The target is a DUF1801 domain-containing protein from Actinomycetes.

Target sequence: MAPQFATIDDYIASYPDDVQSILEEVRRTIRSAVPAPGETISYAMPTITLDGKPLVYFAAWKQHIGLYPIPRADEATERDLAPYRSTKDTVKLPFDKPIPYDLVKRLAELLVTKRAENAD

Starting nanobody, numbered sequentially along the chain: QVQLVESGGGLVQAGGSLRLSCAASGSTISDYAIGWYRQAPGKQRDFLAVILPDGETNYADSVKGRFTISRDNAKNTAYLQMNSLKVEDTAVYYCAALDLGLPGGEYWGQGTQVTVSS

Backbone model:
């Protein structure tokens, strides 16, 4: 059986307009930080890839956007992340507060940097 | 490194229920996303459900409303409750522990057969 959604476009289209707008901006923001980014759906979640490998998953839930995986960052970034940290390597961005897109971009940049540091 | 063992499969009549278990050892299950999949003979392995480390869940459309994924961190075990079973649900069912931070970080169980008779 095929996945519930074949593309991130299809995933986003399944949500109300206000959530669609948030998802599109999260998508755009992450893509802006990733060189030559790819897209897929994994585990029924939008997934941005780097060099064909999953880099970050994002999804809309009932009351927030979830970002996975967000490893420990530098101390300054962790201070900014503290209100959004959840269980292991999970960041939750509540819909009832402004979405911190500049922080989302910094997180995507962190993931790109960590991928490069761990490369062969 | 996590090892997974599925159990709870068997023969059941259409309309019936089964609960599959996925017991983990070697690592704590709460560090992973846990997925359930199935494979019918001659078919590709299909995604059914996932539970994320924070407890959020997703389901394939074909099982939404009939199947429920859960986990019990104290028992280091994940579950798939399958209700209103249909003949087309017949397959080998697999659980997987998914380390989202590592490309290729998937750890699979051996599978358990579920057979639904009409």

All structures and changes in binding described here are computed predictions, and none has been checked by measurement.

What does D31E+L52W+Y59Q do to the starting nanobody? The variant is predicted to bind far worse and is dropped. In CDR1, the binder's D31 rests against target K88, whereas the longer glutamate finds no steady partner. In CDR2, tryptophan at 52 keeps target Y68 but exchanges M45 for W61, and Q59 loses a faint touch on target Q4. The pose shifts, and the binder's L100 leaves target Y43 and Y57. The bulky tryptophan may be responsible, but the substitutions are not tested separately.

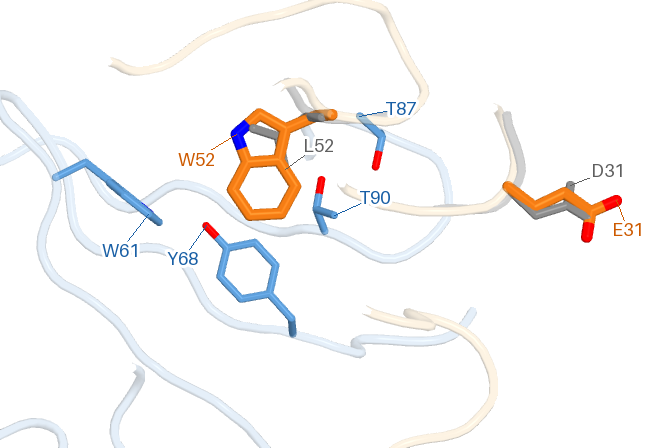
L52W and D31E near target W61, Y68, T87 and T90, with the old binder laid onto the new pose, old side chains in gray, new ones in orange and target residues in blue. Each close-up shows one of several predicted models, with close polar atoms joined by dashes; some don't hold up in repeat predictions, and the text doesn't count them.

How does P103Y, in CDR3, compare with the starting sequence? It ranks worse and is not kept. The proline lies against target K53, while the tyrosine meets target N118 instead. Elsewhere, the binder's F47 and N58 lose their packing and backbone hydrogen bond with target Y43. The large ring appears to find its new partner at the expense of the existing fit.

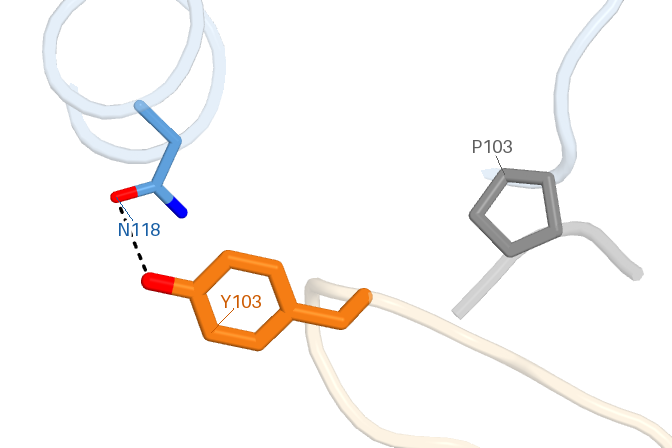
P103Y beside target N118, with the old binder laid onto the new pose.

What happens with Y59I+L98Q+G101L? This combination is expected to enhance affinity, and it becomes the parent sequence. In CDR3, G101 only grazes target P69, but leucine lies against both P69 and P71, whose nonpolar rings suit an aliphatic side chain. Q98 stays on target Y43 as the leucine did, and I59 has no steady contact. The binder's D31 also gains a salt bridge to target K88, and its E56 a hydrogen bond to target H64. L101 is a plausible source of the gain, though it is not isolated.

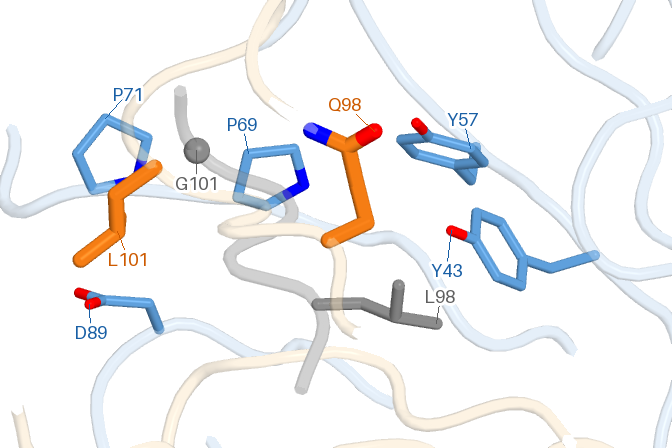
G101L and L98Q with target Y43, Y57, P69, P71 and D89.

What is the effect of adding G35P, in CDR1? The substitution is expected to help and is carried into the parent sequence. Glycine makes no steady contact here, whereas the proline ring meets target Y43. The binder's N58 also regains a hydrogen bond to the Y43 backbone that was lost in the previous trial. Proline probably supplies a compact nonpolar surface for the tyrosine, and may stiffen the binder's backbone too.

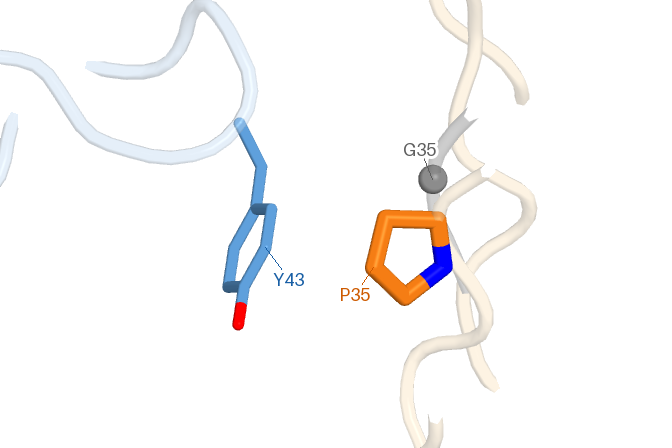
G35P next to target Y43.

Does G105K, in CDR3, change anything? It ranks about level with the parent sequence, which is retained. Neither glycine nor lysine holds a steady contact with the target, so the added charge apparently has no partner. The binder's nearby P103 picks up target P54, without a clear benefit.

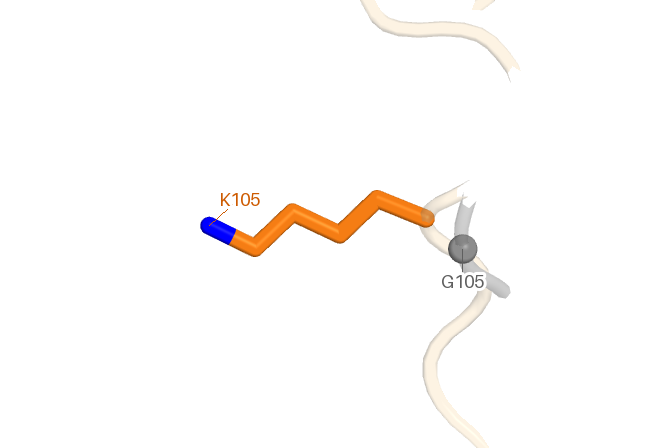
G105K, with no target residue close enough to be drawn.

How does the binder fare with P103I? Predicted binding is essentially unchanged, and proline stays. Isoleucine preserves the contact with target K53 and adds one with R115, in a target helix. Comparison with the tyrosine variant suggests that keeping to K53 matters more here than reaching additional residues.

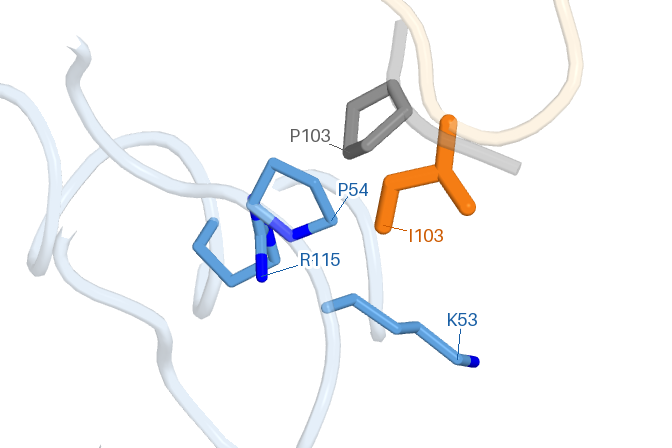
P103I with target K53, P54 and R115.

What comes of V50H+L52E+T57A, all in CDR2? The variant ranks far worse and is discarded. No reliable pose emerges, so its contacts are unknown. In the parent sequence, V50 touches target Y43, L52 sits among target M45, W61 and Y68, and T57 only brushes W61. Putting a polar ring and a negative charge against this largely hydrophobic surface is a likely cause.

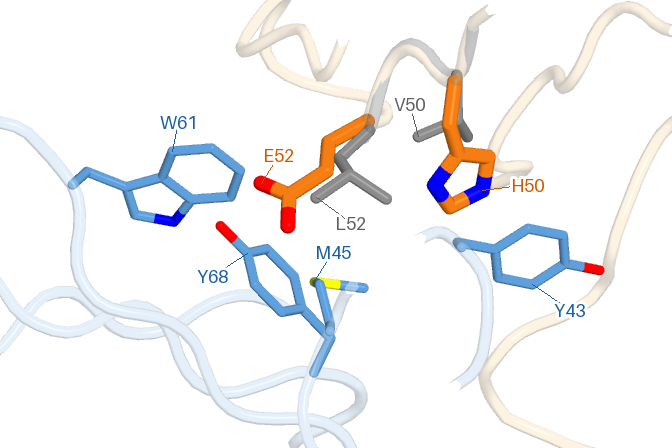
L52E and V50H, laid onto the earlier design's pose, with target Y43, M45, W61 and Y68.

What about T57I alone? It is expected neither to help nor to hurt, and it is not adopted. Like threonine, isoleucine makes only glancing contact with target W61. Extra hydrophobicity seems to offer little where the side chain has almost nothing to cover.

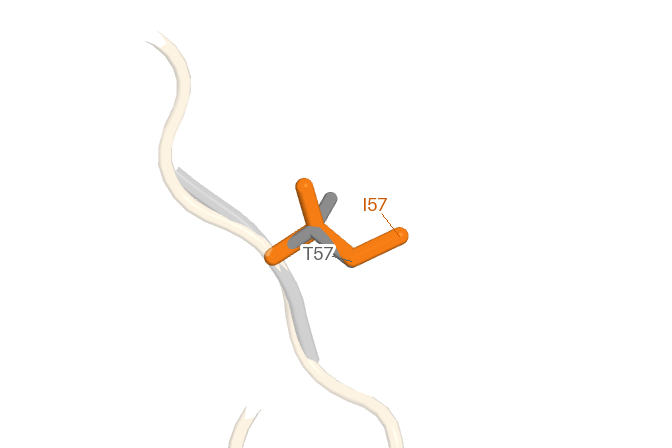
T57I, with no target residue near enough to be shown.

Where does D54F+L101G+P103R leave the design? It is predicted to bind much worse, so the parent sequence stands. The binder's D54, in CDR2, hydrogen-bonds to target Y68 and nestles against T90 and K92. Phenylalanine cannot make that bond, and touches T87 and T90 instead. G101 gives up the leucine's hold on the target's prolines, and R103 loses target K53. Any of these losses could contribute.

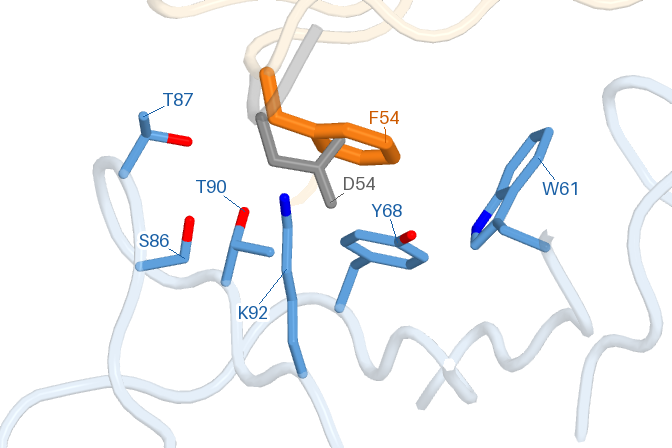
D54F among target W61, Y68, S86, T87, T90 and K92.

How does L100F, in CDR3, rank? It comes out about the same and is not carried forward. Leucine contacts target Y57 and P69, and phenylalanine extends this to Y43, M45 and Y68. However, the binder's D31 loses target K88, salt bridge included, and its P53 leaves target T90. The aromatic ring fits, but its gains may be offset by those losses.

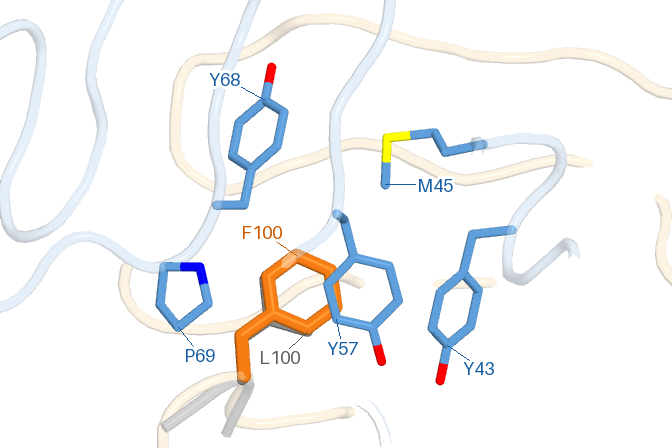
L100F with target Y43, M45, Y57, Y68 and P69.

What follows from I59V, in CDR2? No real change in affinity is expected, and isoleucine remains. The binder's I59 scarcely reaches target Q4, and the shorter valine has no steady contact. Removing so marginal an interaction seems to cost little.

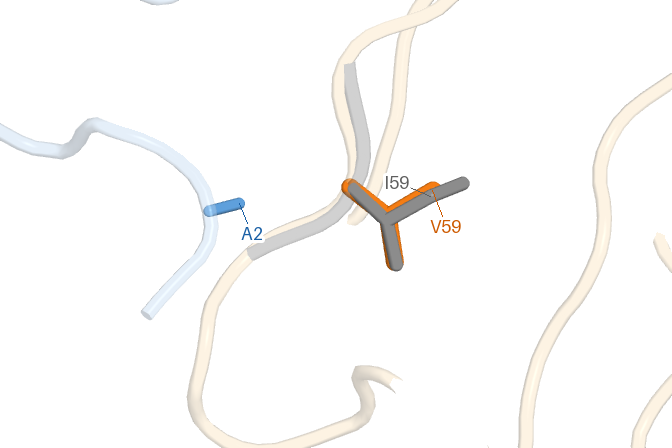
I59V near target A2.

What does D31K+P35W+L101I bring? A large drop in affinity is predicted, and the variant is set aside. Lysine at 31 removes a like-charge approach to target D89, but also ends the salt bridge with target K88 and finds no new partner. W35 still touches target Y43, though with far more bulk than proline. I101 keeps target P69 while trading P71 for D89, a poorer match for a nonpolar group. The blame cannot be divided among them.

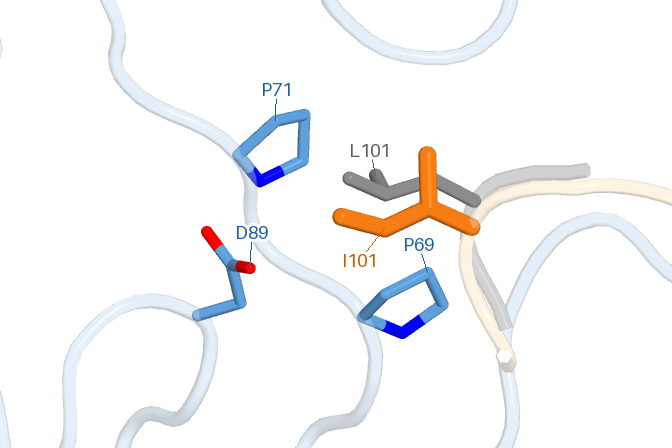
L101I with target P69, P71 and D89.

Does T57Y make a difference? It ranks much like the parent sequence, which is kept. Even a tyrosine at this binder position only skims target W61. Together with the isoleucine result, this suggests a tolerant site at the edge of the interface.

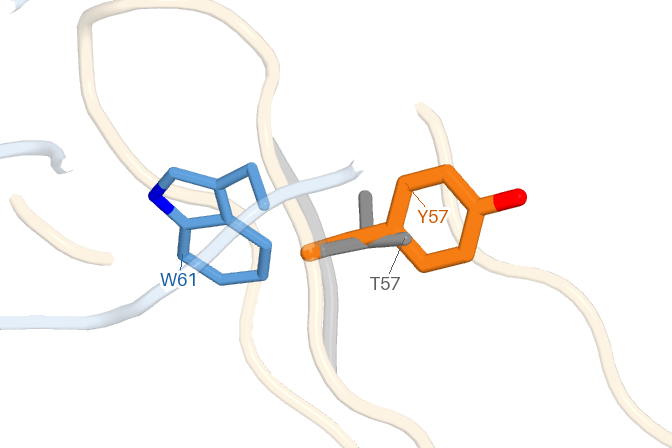
T57Y beside target W61.

How does E56D+L100N+L101V turn out? It is expected to hurt considerably and is rejected. In CDR2, the shorter aspartate stays on target W61 but loses the glutamate's hydrogen bond to target H64. The polar N100 keeps target P69 and loses Y57, while V101 has no steady contact with either proline. A new salt bridge from the binder's D54 to target K92 evidently does not compensate. Reach may matter at these positions, although no substitution is tested alone.

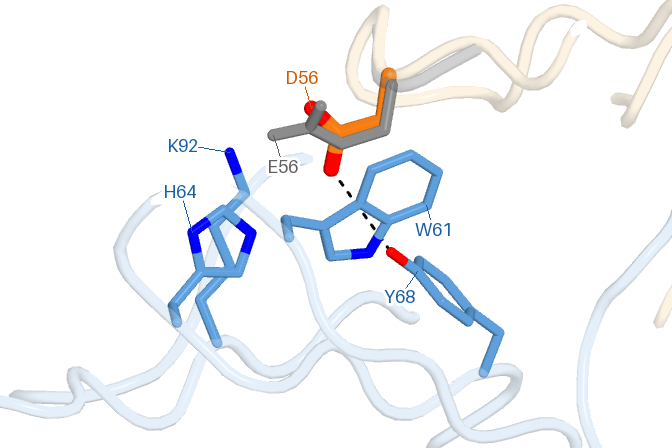
E56D with target W61, H64, Y68 and K92.

What is the result of P35G+T57A+N58G? Predicted binding is far worse, and the parent sequence continues unchanged. G35 almost loses target Y43, undoing a substitution that helped on its own. In CDR2, N58 hydrogen-bonds to the target's Y43 backbone and lies against A44 and W61, whereas glycine retains only a trace of the W61 contact. A57 remains peripheral, so the two glycines are the likelier causes.

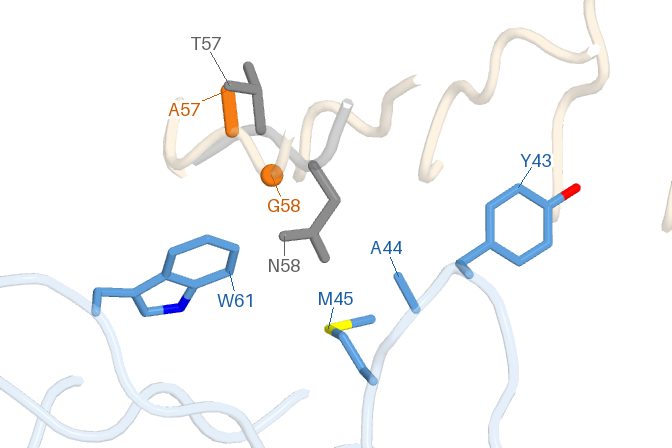
N58G and T57A near target Y43, A44, M45 and W61.

And P35N+N58W+L101F? This set is expected to reduce affinity and is not kept. N35 still meets target Y43, now with a polar side chain. W58 touches target Q4 and A44, but forfeits W61 and the hydrogen bond to the Y43 backbone. F101 covers target P69 and P71 and also reaches D89. The lost hydrogen bond may contribute, but the three effects cannot be separated.

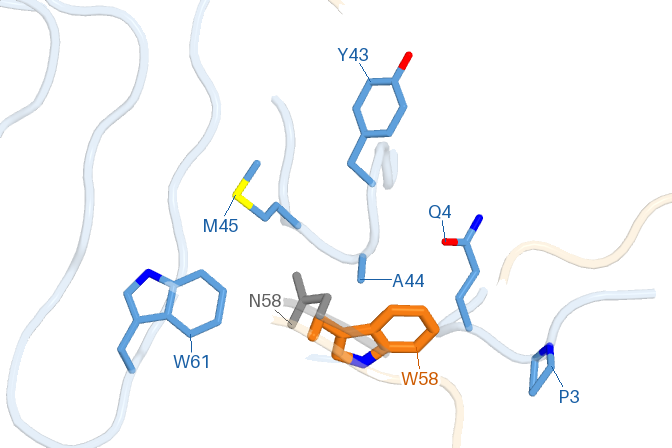
N58W with target P3, Q4, Y43, A44, M45 and W61.

How does V50R+L52N+L101F compare? It ranks far below the parent sequence and is dropped. The complex cannot be modelled with confidence, so no new contacts can be described. F101 was compatible with a defined pose in the previous trial, which points toward the binder's 50 and 52. Once again, charged or polar groups replace the aliphatic pair facing target Y43, M45, W61 and Y68.

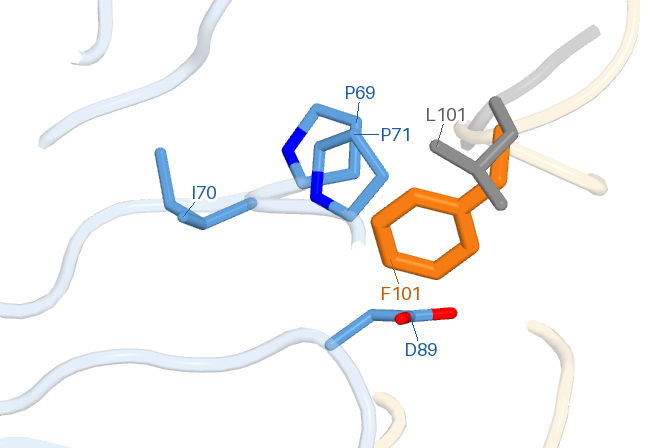
L101F, laid onto the earlier design's pose, with target P69, I70, P71 and D89.

What happens under V50L+E56L+L101H? The binder is predicted to bind much worse, and none of these substitutions is retained. L50 keeps the contact with target Y43. L56 stays against target W61 but cannot hydrogen-bond to H64. H101 keeps target P69 and forms a hydrogen bond to D89, while losing P71. That new polar contact apparently fails to make up for the other changes.

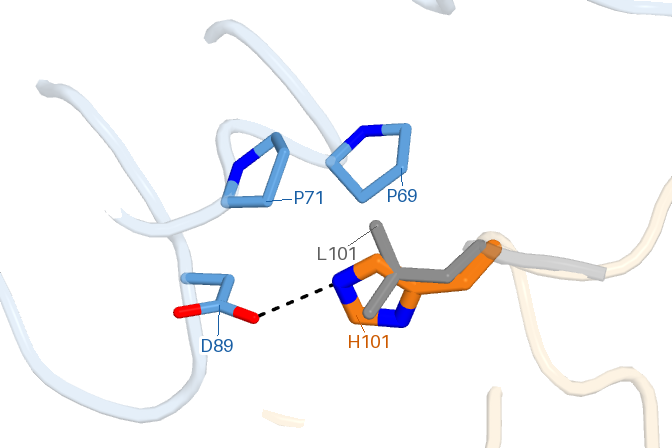
L101H with target P69, P71 and D89.

What does P35R+I59V+L101M do? It is expected to reduce affinity sharply, so the parent sequence is kept. R35 lies against target Y43 and hydrogen-bonds to it, while the binder's E106 loses its own bond to that tyrosine. M101 preserves contact with target P69 and P71, and I59V was neutral alone. The contacts do not readily explain so large a drop, though a long, charged arginine in place of a compact proline is a reasonable suspect.

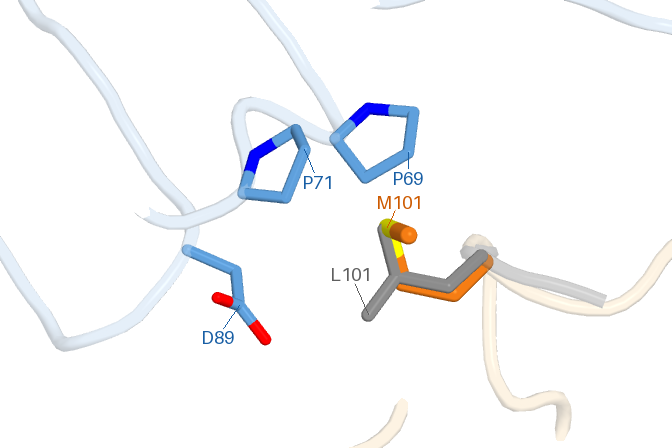
L101M with target P69, P71 and D89.

The best design overall carries G35P+Y59I+L98Q+G101L. It ranks far better than the starting nanobody, and its interface is predicted with confidence.

Final sequence: QVQLVESGGGLVQAGGSLRLSCAASGSTISDYAIPWYRQAPGKQRDFLAVILPDGETNIADSVKGRFTISRDNAKNTAYLQMNSLKVEDTAVYYCAAQDLLLPGGEYWGQGTQVTVSS

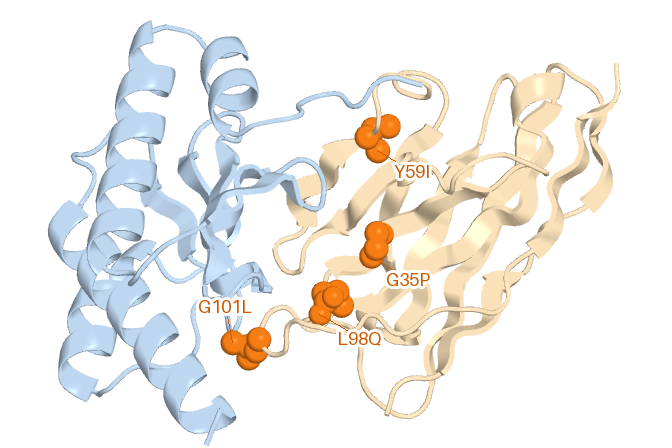
The whole final complex, with the target in pale blue, the binder in pale orange and side chains that differ from the start as orange spheres.

The predictions favor a binder that surrounds target Y43, using P35, F47, V50 and Q98 for packing, N58 for a hydrogen bond to its backbone, and E106 for another hydrogen bond. Proline at 35 has the most direct support, as the only substitution predicted to help on its own. The binder's 50 and 52 appear to need modest aliphatic side chains, with L52 facing target M45, W61 and Y68. In CDR3, the favored choices are leucine or phenylalanine at 100, against target Y57 and P69, and leucine at 101, across P69 and P71.

Around this core, the favored design keeps acidic side chains that reach polar partners: D54 to target Y68, E56 to H64, and D31 to K88, although L100F loses that salt bridge without a net penalty. Binder positions 57, 59 and 105 tolerate the single substitutions tried, and 103 accepts proline or isoleucine against target K53.

The predictions argue against tyrosine at the binder's 103. They also disfavor charged or polar residues at 50 and 52, bulky residues at 35 and 52, loss of the hydrogen bonds from 54, 56 and 58, and shortening 101, though these warnings rest on combined substitutions. Additional contacts alone are not enough to improve predicted binding, and the changes most worth trying add nonpolar packing while preserving the existing fit.